Student: How does a nanobody grip a surface where greasy side chains lie among charged ones, with a helix beside an exposed strand? That is our site on a bacterial single-stranded DNA-binding protein.

The target sequence: MLNKAELIGRLGADPEIRYTQNETPVAVFSLATNEQWKDQNGETKERTEWHRIVAWDKLAKICEDYLNKGKLVYVEGPLRTRSWEDKEGVTRRVTEVVARTIKMLDRAGDSGKEDVPPPVEEDIPF

The starting nanobody: QVQLQESGGGLVQAGGSLRLSCATSTHSLGRYLMAWFRQAPGKEREFVAVLGGSKGRTDYANSVKNRFTISRDNAKNTVYLQMNSLKPEDTAVYYCAAYDVYEVTADSKYDYNWGQGTQVTVSS

Modelled complex:
Amino acid sequence: MLNKAELIGRLGADPEIRYTQNETPVAVFSLATNEQWKDQNGETKERTEWHRIVAWDKLAKICEDYLNKGKLVYVEGPLRTRSWEDKEGVTRRVTEVVARTIKMLDRAGDSGKEDVPPPVEEDIPF
Amino acid sequence: QVQLQESGGGLVQAGGSLRLSCATSTHSLGRYLMAWFRQAPGKEREFVAVLGGSKGRTDYANSVKNRFTISRDNAKNTVYLQMNSLKPEDTAVYYCAAYDVYEVTADSKYDYNWGQGTQVTVSS
């Protein structure tokens, strides 16, 4: 069976590094992908889709050391959907890409920063 | 494939200092996780120091912590290992290693590219 997403986009913020109880590093970041089209009035419209990326172990340390807000990357890996209940008892769900391969597409030192913040879902448990 | 050439090894008295250099063939040193390893006769190659990231994060083997400093000069595309307070047990061939971080996978190992090595001998 196949479970794989491939994305090219820019980081919305620096990766967040966390550690599990077993001290396994995990990096989490949001990746923006943009789409443009013209509407019926000829006006350019734009949509940004946000993707939650999770990287483990070696990849997590690479994300911490080499990725920052605005970096252009290719990411591939399986999709994972997790569920939990928030404080109000509402079921929350998140779909993540668990990175298997990351390619950096900017040259070292290049910056393509964006000011658009990622969506607010900051209380996602690991 | 990046080429690496170490230099600066030699004979030094215990307590002395030495600086190793690793000239690289790249013009984009920040593309690589750079490391030093060493191998004493009859022993396995062991980790010494690593430097990577745009912030220049470093880490060291416990045996060299606070005595050795890894650094880089991006203008010269060169990585250094400053070795202070040298001990006879630091005697080894020292290797420069590079790992290309612009394409990384979830493998458990870094597939380093290696230099030829430079001998460091610390006398009593």

Tutor: It has to cover nonpolar surface without stranding polar groups. Structures and outcomes here are all computed, with no laboratory measurement. Numbering runs sequentially along each chain, not by an antibody scheme. Mutations are always the binder's, and each variant is compared with the template, the best design so far.

Student: In CDR3, A106 rests against target R100, and their backbones hydrogen-bond. Is A106T likely to strengthen binding?

Tutor: No, it probably weakens it greatly. No reliable complex emerges. Threonine's hydroxyl may lack a partner there.

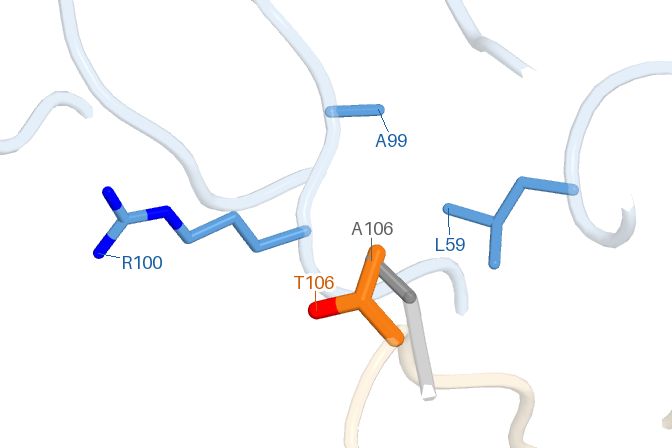
A106T beside target L59, A99 and R100, with the old side chain gray, the new orange and target residues blue. Throughout, dashed lines are the polar contacts of just the one model drawn; the text counts only contacts that most of the models share.

Student: L51 in CDR2 has no stable contact, while V101 in CDR3 packs against target I62, Y66 and M104. Would dropping L51I/V101L mean missing a better binder?

Tutor: No, predicted binding declines, and the placement becomes uncertain. Leucine's branching may fit poorly, or L51I may disturb CDR2.

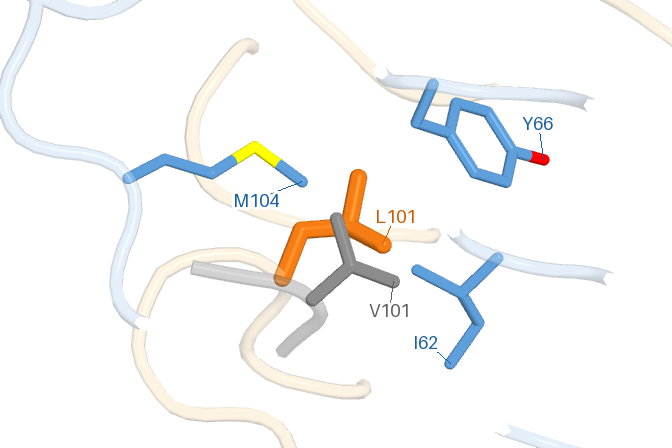
V101L with target I62, Y66 and M104.

Student: At those same two CDR3 positions, which direction does affinity move with V101M/A106V?

Tutor: Upward, in the prediction, so this becomes the template. M101 keeps target I62 and Y66 but leaves M104, while V106 retains R100 and adds L59. Binder Y102 also gains target K103 and L105. Fuller nonpolar packing probably helps, though neither mutation is isolated.

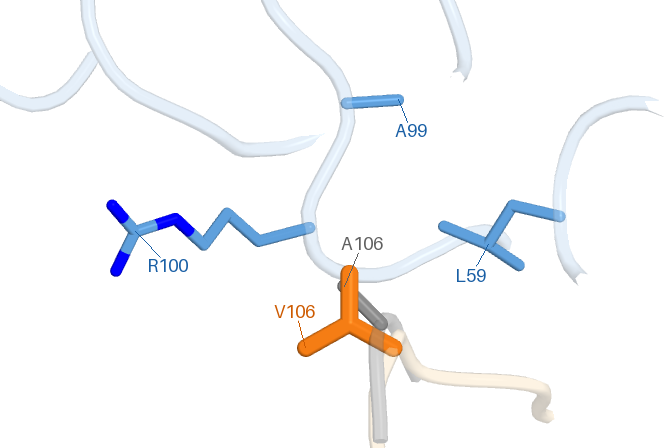
A106V with target L59, A99 and R100.

Student: V106 now touches target L59 and R100. Would you keep V106T or drop it?

Tutor: Drop it; modelled binding suffers badly, with no convincing pose. Threonine nearly matches valine's shape, so polarity is the likely problem, as with A106T.

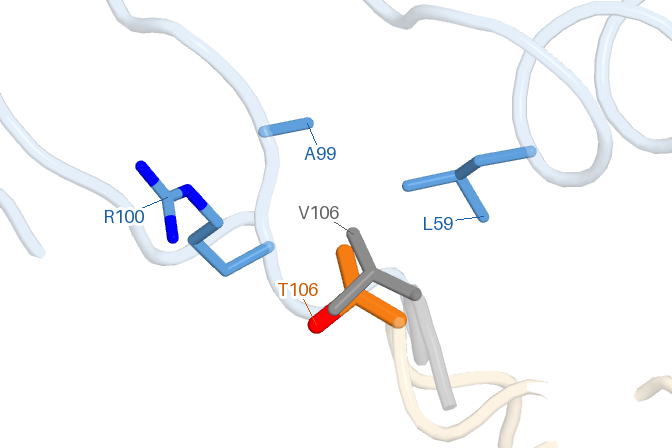
V106T with target L59, A99 and R100.

Student: G53's backbone bonds to target Y66, and K55 grazes target E64 and D65. V104 packs against target L59, I62 and I102, pairing backbones with I102. Is G53S/K55R/V104F likely to strengthen binding?

Tutor: No, it probably weakens it sharply. The model cannot place it confidently. Phenylalanine may overfill valine's pocket, or serine may strain the CDR2 turn.

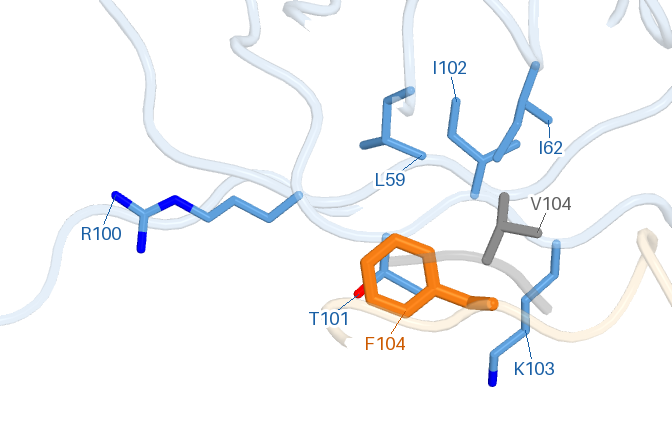
V104F, laid onto the template's pose, with target L59, I62 and I102.

Student: G52 only brushes target Y66, and E103 lies against target T101 and K103. I'm tempted to drop G52R/E103M. Would I miss a better binder?

Tutor: Yes, it is predicted to bind better and becomes the template. R52 packs against target D65 and Y66 and forms a salt bridge with D65, while M103 keeps glutamate's neighbours. The new contacts suggest arginine contributes, without proving it.

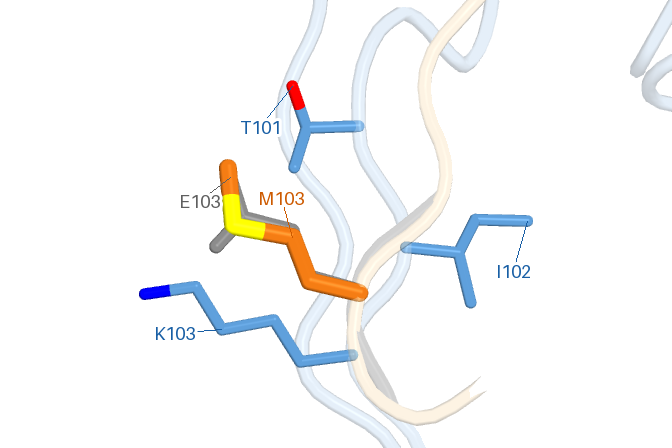
E103M with target T101, I102 and K103.

Student: L33 in CDR1 skims target Y66, and M101 covers target I62 and Y66. Where does affinity go with L33D/M101V?

Tutor: Steeply downward, by prediction, with no dependable pose. Valine was tolerated in the starting design, so I suspect the new charge near the aromatic ring, though lost methionine packing could contribute.

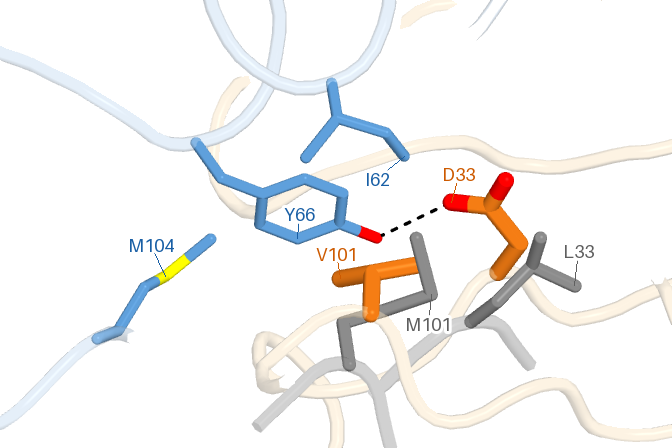
L33D/M101V with target I62, Y66 and M104.

Student: Y32 and G53 both hydrogen-bond to target Y66 through their backbones. Keep Y32F/G53Q or drop it?

Tutor: Drop it; computed binding suffers heavily, and no clear pose remains. Phenylalanine could preserve a backbone bond, so crowding by glutamine seems the likelier cause.

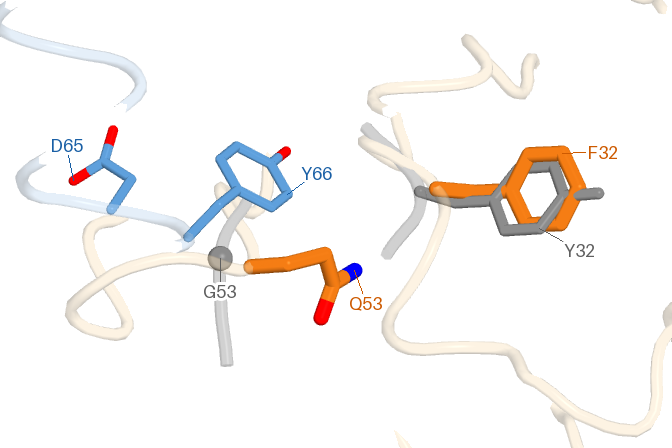
Y32F/G53Q, laid onto the template's pose, with target D65 and Y66.

Student: G30 grazes target Y66, R57 forms salt bridges with target E64 and D65, and S108 has a backbone hydrogen bond with target K58. Is G30E/R57T/S108K likely to strengthen binding?

Tutor: No, it probably weakens it severely. The arrangement is unresolved, but threonine cannot make those salt bridges, and the new lysine may repel target K58.

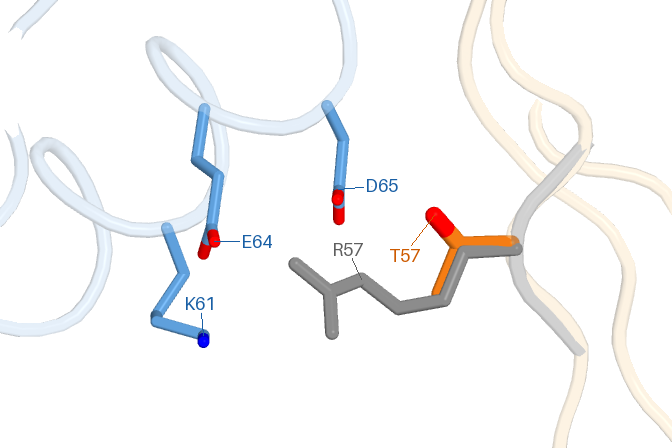
R57T, laid onto the template's pose, with target K61, E64 and D65.

Student: S108I alone changes that serine beside target K58. Would dropping it mean missing a better binder?

Tutor: Yes, keep it as the template; predicted binding improves. I108 loses the hydrogen bond but packs against target I62. Covering more of the helix's nonpolar face apparently outweighs the loss.

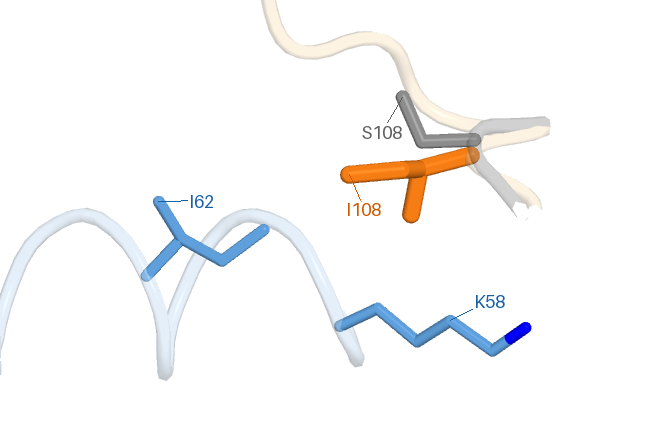
S108I with target K58 and I62.

Student: Y102 lies along target K103, M104 and L105, pairing backbones with M104. V104 nestles among target L59, I62 and I102, and I108 meets I62. Which way does affinity move with Y102F/V104Y/I108F?

Tutor: Far downward, the model predicts, without a trustworthy pose. An aromatic ring may again be too large at binder position 104, though the other mutations cloud that reading.

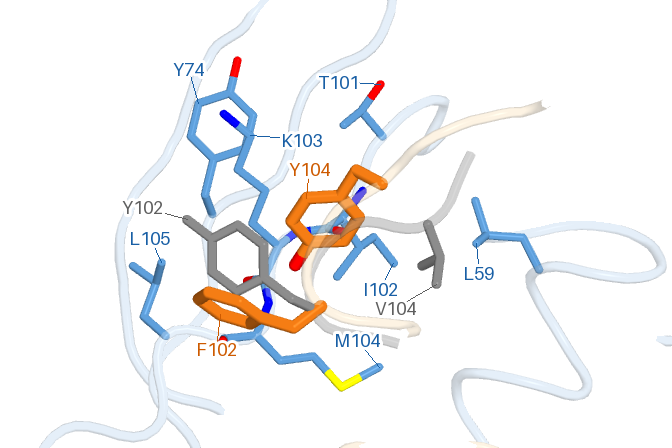
Y102F/V104Y, laid onto the template's pose, with target L59, I102, K103, M104 and L105.

Student: R57 pairs with target E64 and D65, and Y110 just reaches target I62. Would you keep R57D/Y110R?

Tutor: Drop it; expected binding falls greatly, and the pose is undetermined. Aspartate would face two like charges, which plausibly turns attraction into repulsion.

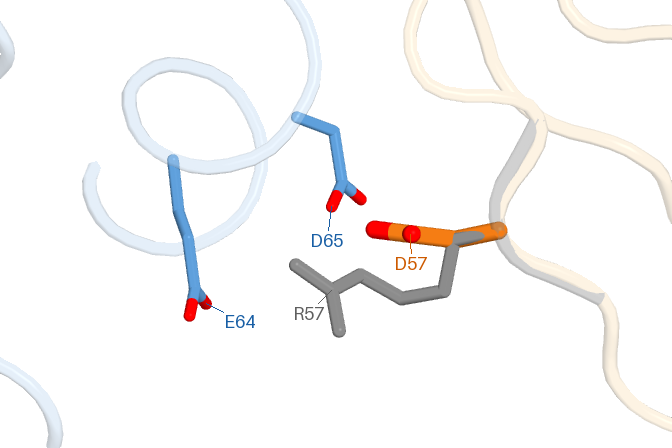
R57D, laid onto the template's pose, with target E64 and D65.

Student: At the same two positions, is R57Y/Y110K likely to strengthen binding?

Tutor: No, it probably weakens it greatly, again without a credible pose. Losing the salt bridges may be enough. However, both variants also put a positive charge at binder position 110, which could hurt too.

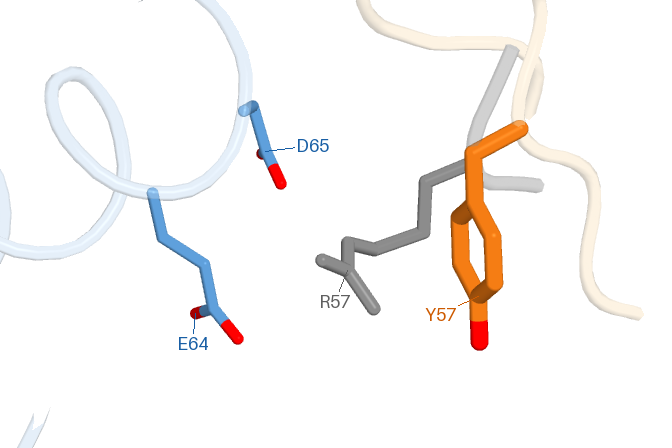
R57Y with target E64 and D65.

Student: Y102 follows the target strand from K103 to L105, and I108 covers target I62. If I drop Y102H/I108P, do I miss a better binder?

Tutor: No, predicted binding declines steeply, and no firm placement is found. Histidine offers less packing surface, and proline may distort CDR3.

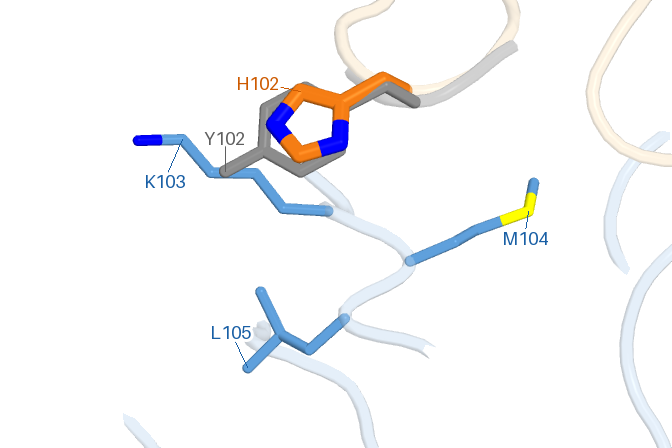
Y102H, laid onto the template's pose, with target K103, M104 and L105.

Student: G53 holds its backbone bond to target Y66. Which direction does affinity move with G53I?

Tutor: Sharply downward in the model, with no reliable pose. This mutation stands alone, and together with the serine and glutamine variants, it suggests the turn needs glycine's small size or backbone freedom.

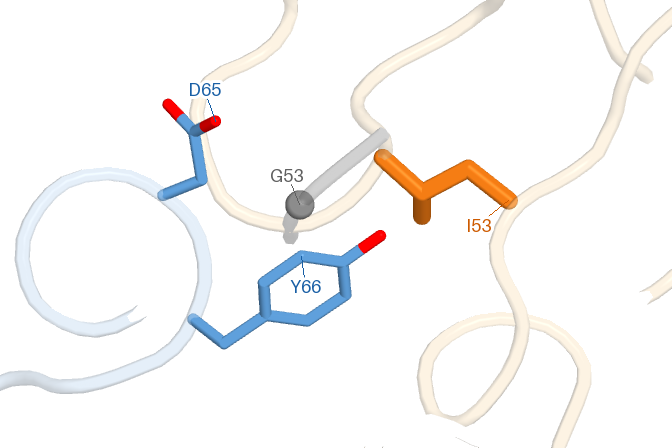
G53I, laid onto the template's pose, with target D65 and Y66.

Student: R31 grazes target Y66, M104 and D106. S54 pairs backbones with target D65, and M103 rests on target T101 and K103. Keep R31I/S54T/M103E or drop it?

Tutor: Keep it as the template; computed binding improves. T54 retains the backbone bond and adds packing on target Y66, I31 lightly touches target Y66 and K71, and E103 keeps methionine's neighbours. Binder I108 gains target K58, while binder R57 loses target E64. Threonine's extra methyl may help, but the credit cannot be divided.

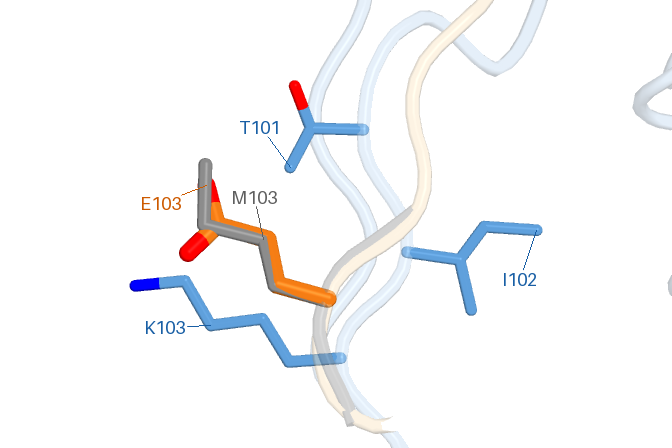
M103E with target T101, I102 and K103.

Student: L33 skims target Y66, R57 pairs with target D65 near K61, and Y102 spans target K103 to L105. Is L33V/R57K/Y102W likely to strengthen binding?

Tutor: No, it probably weakens it. V33 still skims Y66, and K57 bridges to both E64 and D65. W102 keeps the backbone bond and K103 but stops packing on M104 and L105, while binder R52 loses its packing on D65 and Y66. Those losses may outweigh the extra salt bridge.

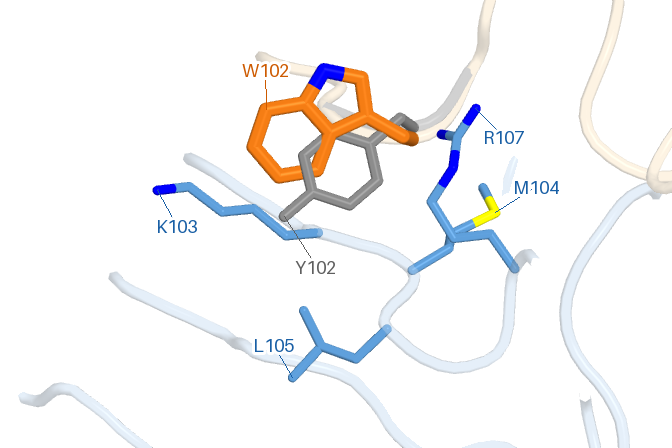
Y102W with target K103, M104, L105 and R107.

Student: Which design comes out best overall?

Tutor: The template carrying R31I/G52R/S54T/V101M/A106V/S108I, with glutamate restored at position 103. It has a confidently modelled interface and is predicted to bind far better than the start.

Its sequence: QVQLQESGGGLVQAGGSLRLSCATSTHSLGIYLMAWFRQAPGKEREFVAVLRGTKGRTDYANSVKNRFTISRDNAKNTVYLQMNSLKPEDTAVYYCAAYDMYEVTVDIKYDYNWGQGTQVTVSS

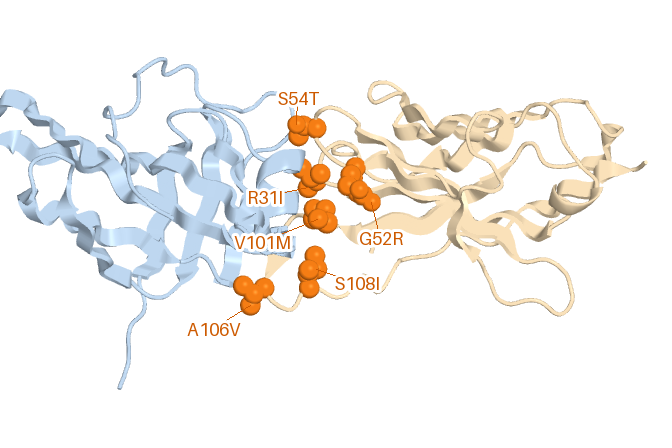
The whole final complex, with the target pale blue, the binder pale orange and side chains differing from the start as orange spheres.

Student: So what does this target want from a binder?

Tutor: The predictions favor a CDR3 whose Y102, V104 and V106 pair backbones with the target strand at M104, I102 and R100. They favor aliphatic side chains at binder positions 101, 104, 106 and 108, with M101, V104 and I108 converging on target I62. Tyrosine suits binder position 102, while 103 accepts glutamate or methionine. In CDR2, they favor R52, G53 and T54 around target D65 and Y66, and a positive charge at 57, with CDR1's Y32 also bonding to Y66.

The clearest things to avoid are threonine at binder position 106 and replacing G53. Aromatics at 104, losing the charge at 57, and adding charge at 33 or 110 also look unfavorable, though those appear only alongside other mutations.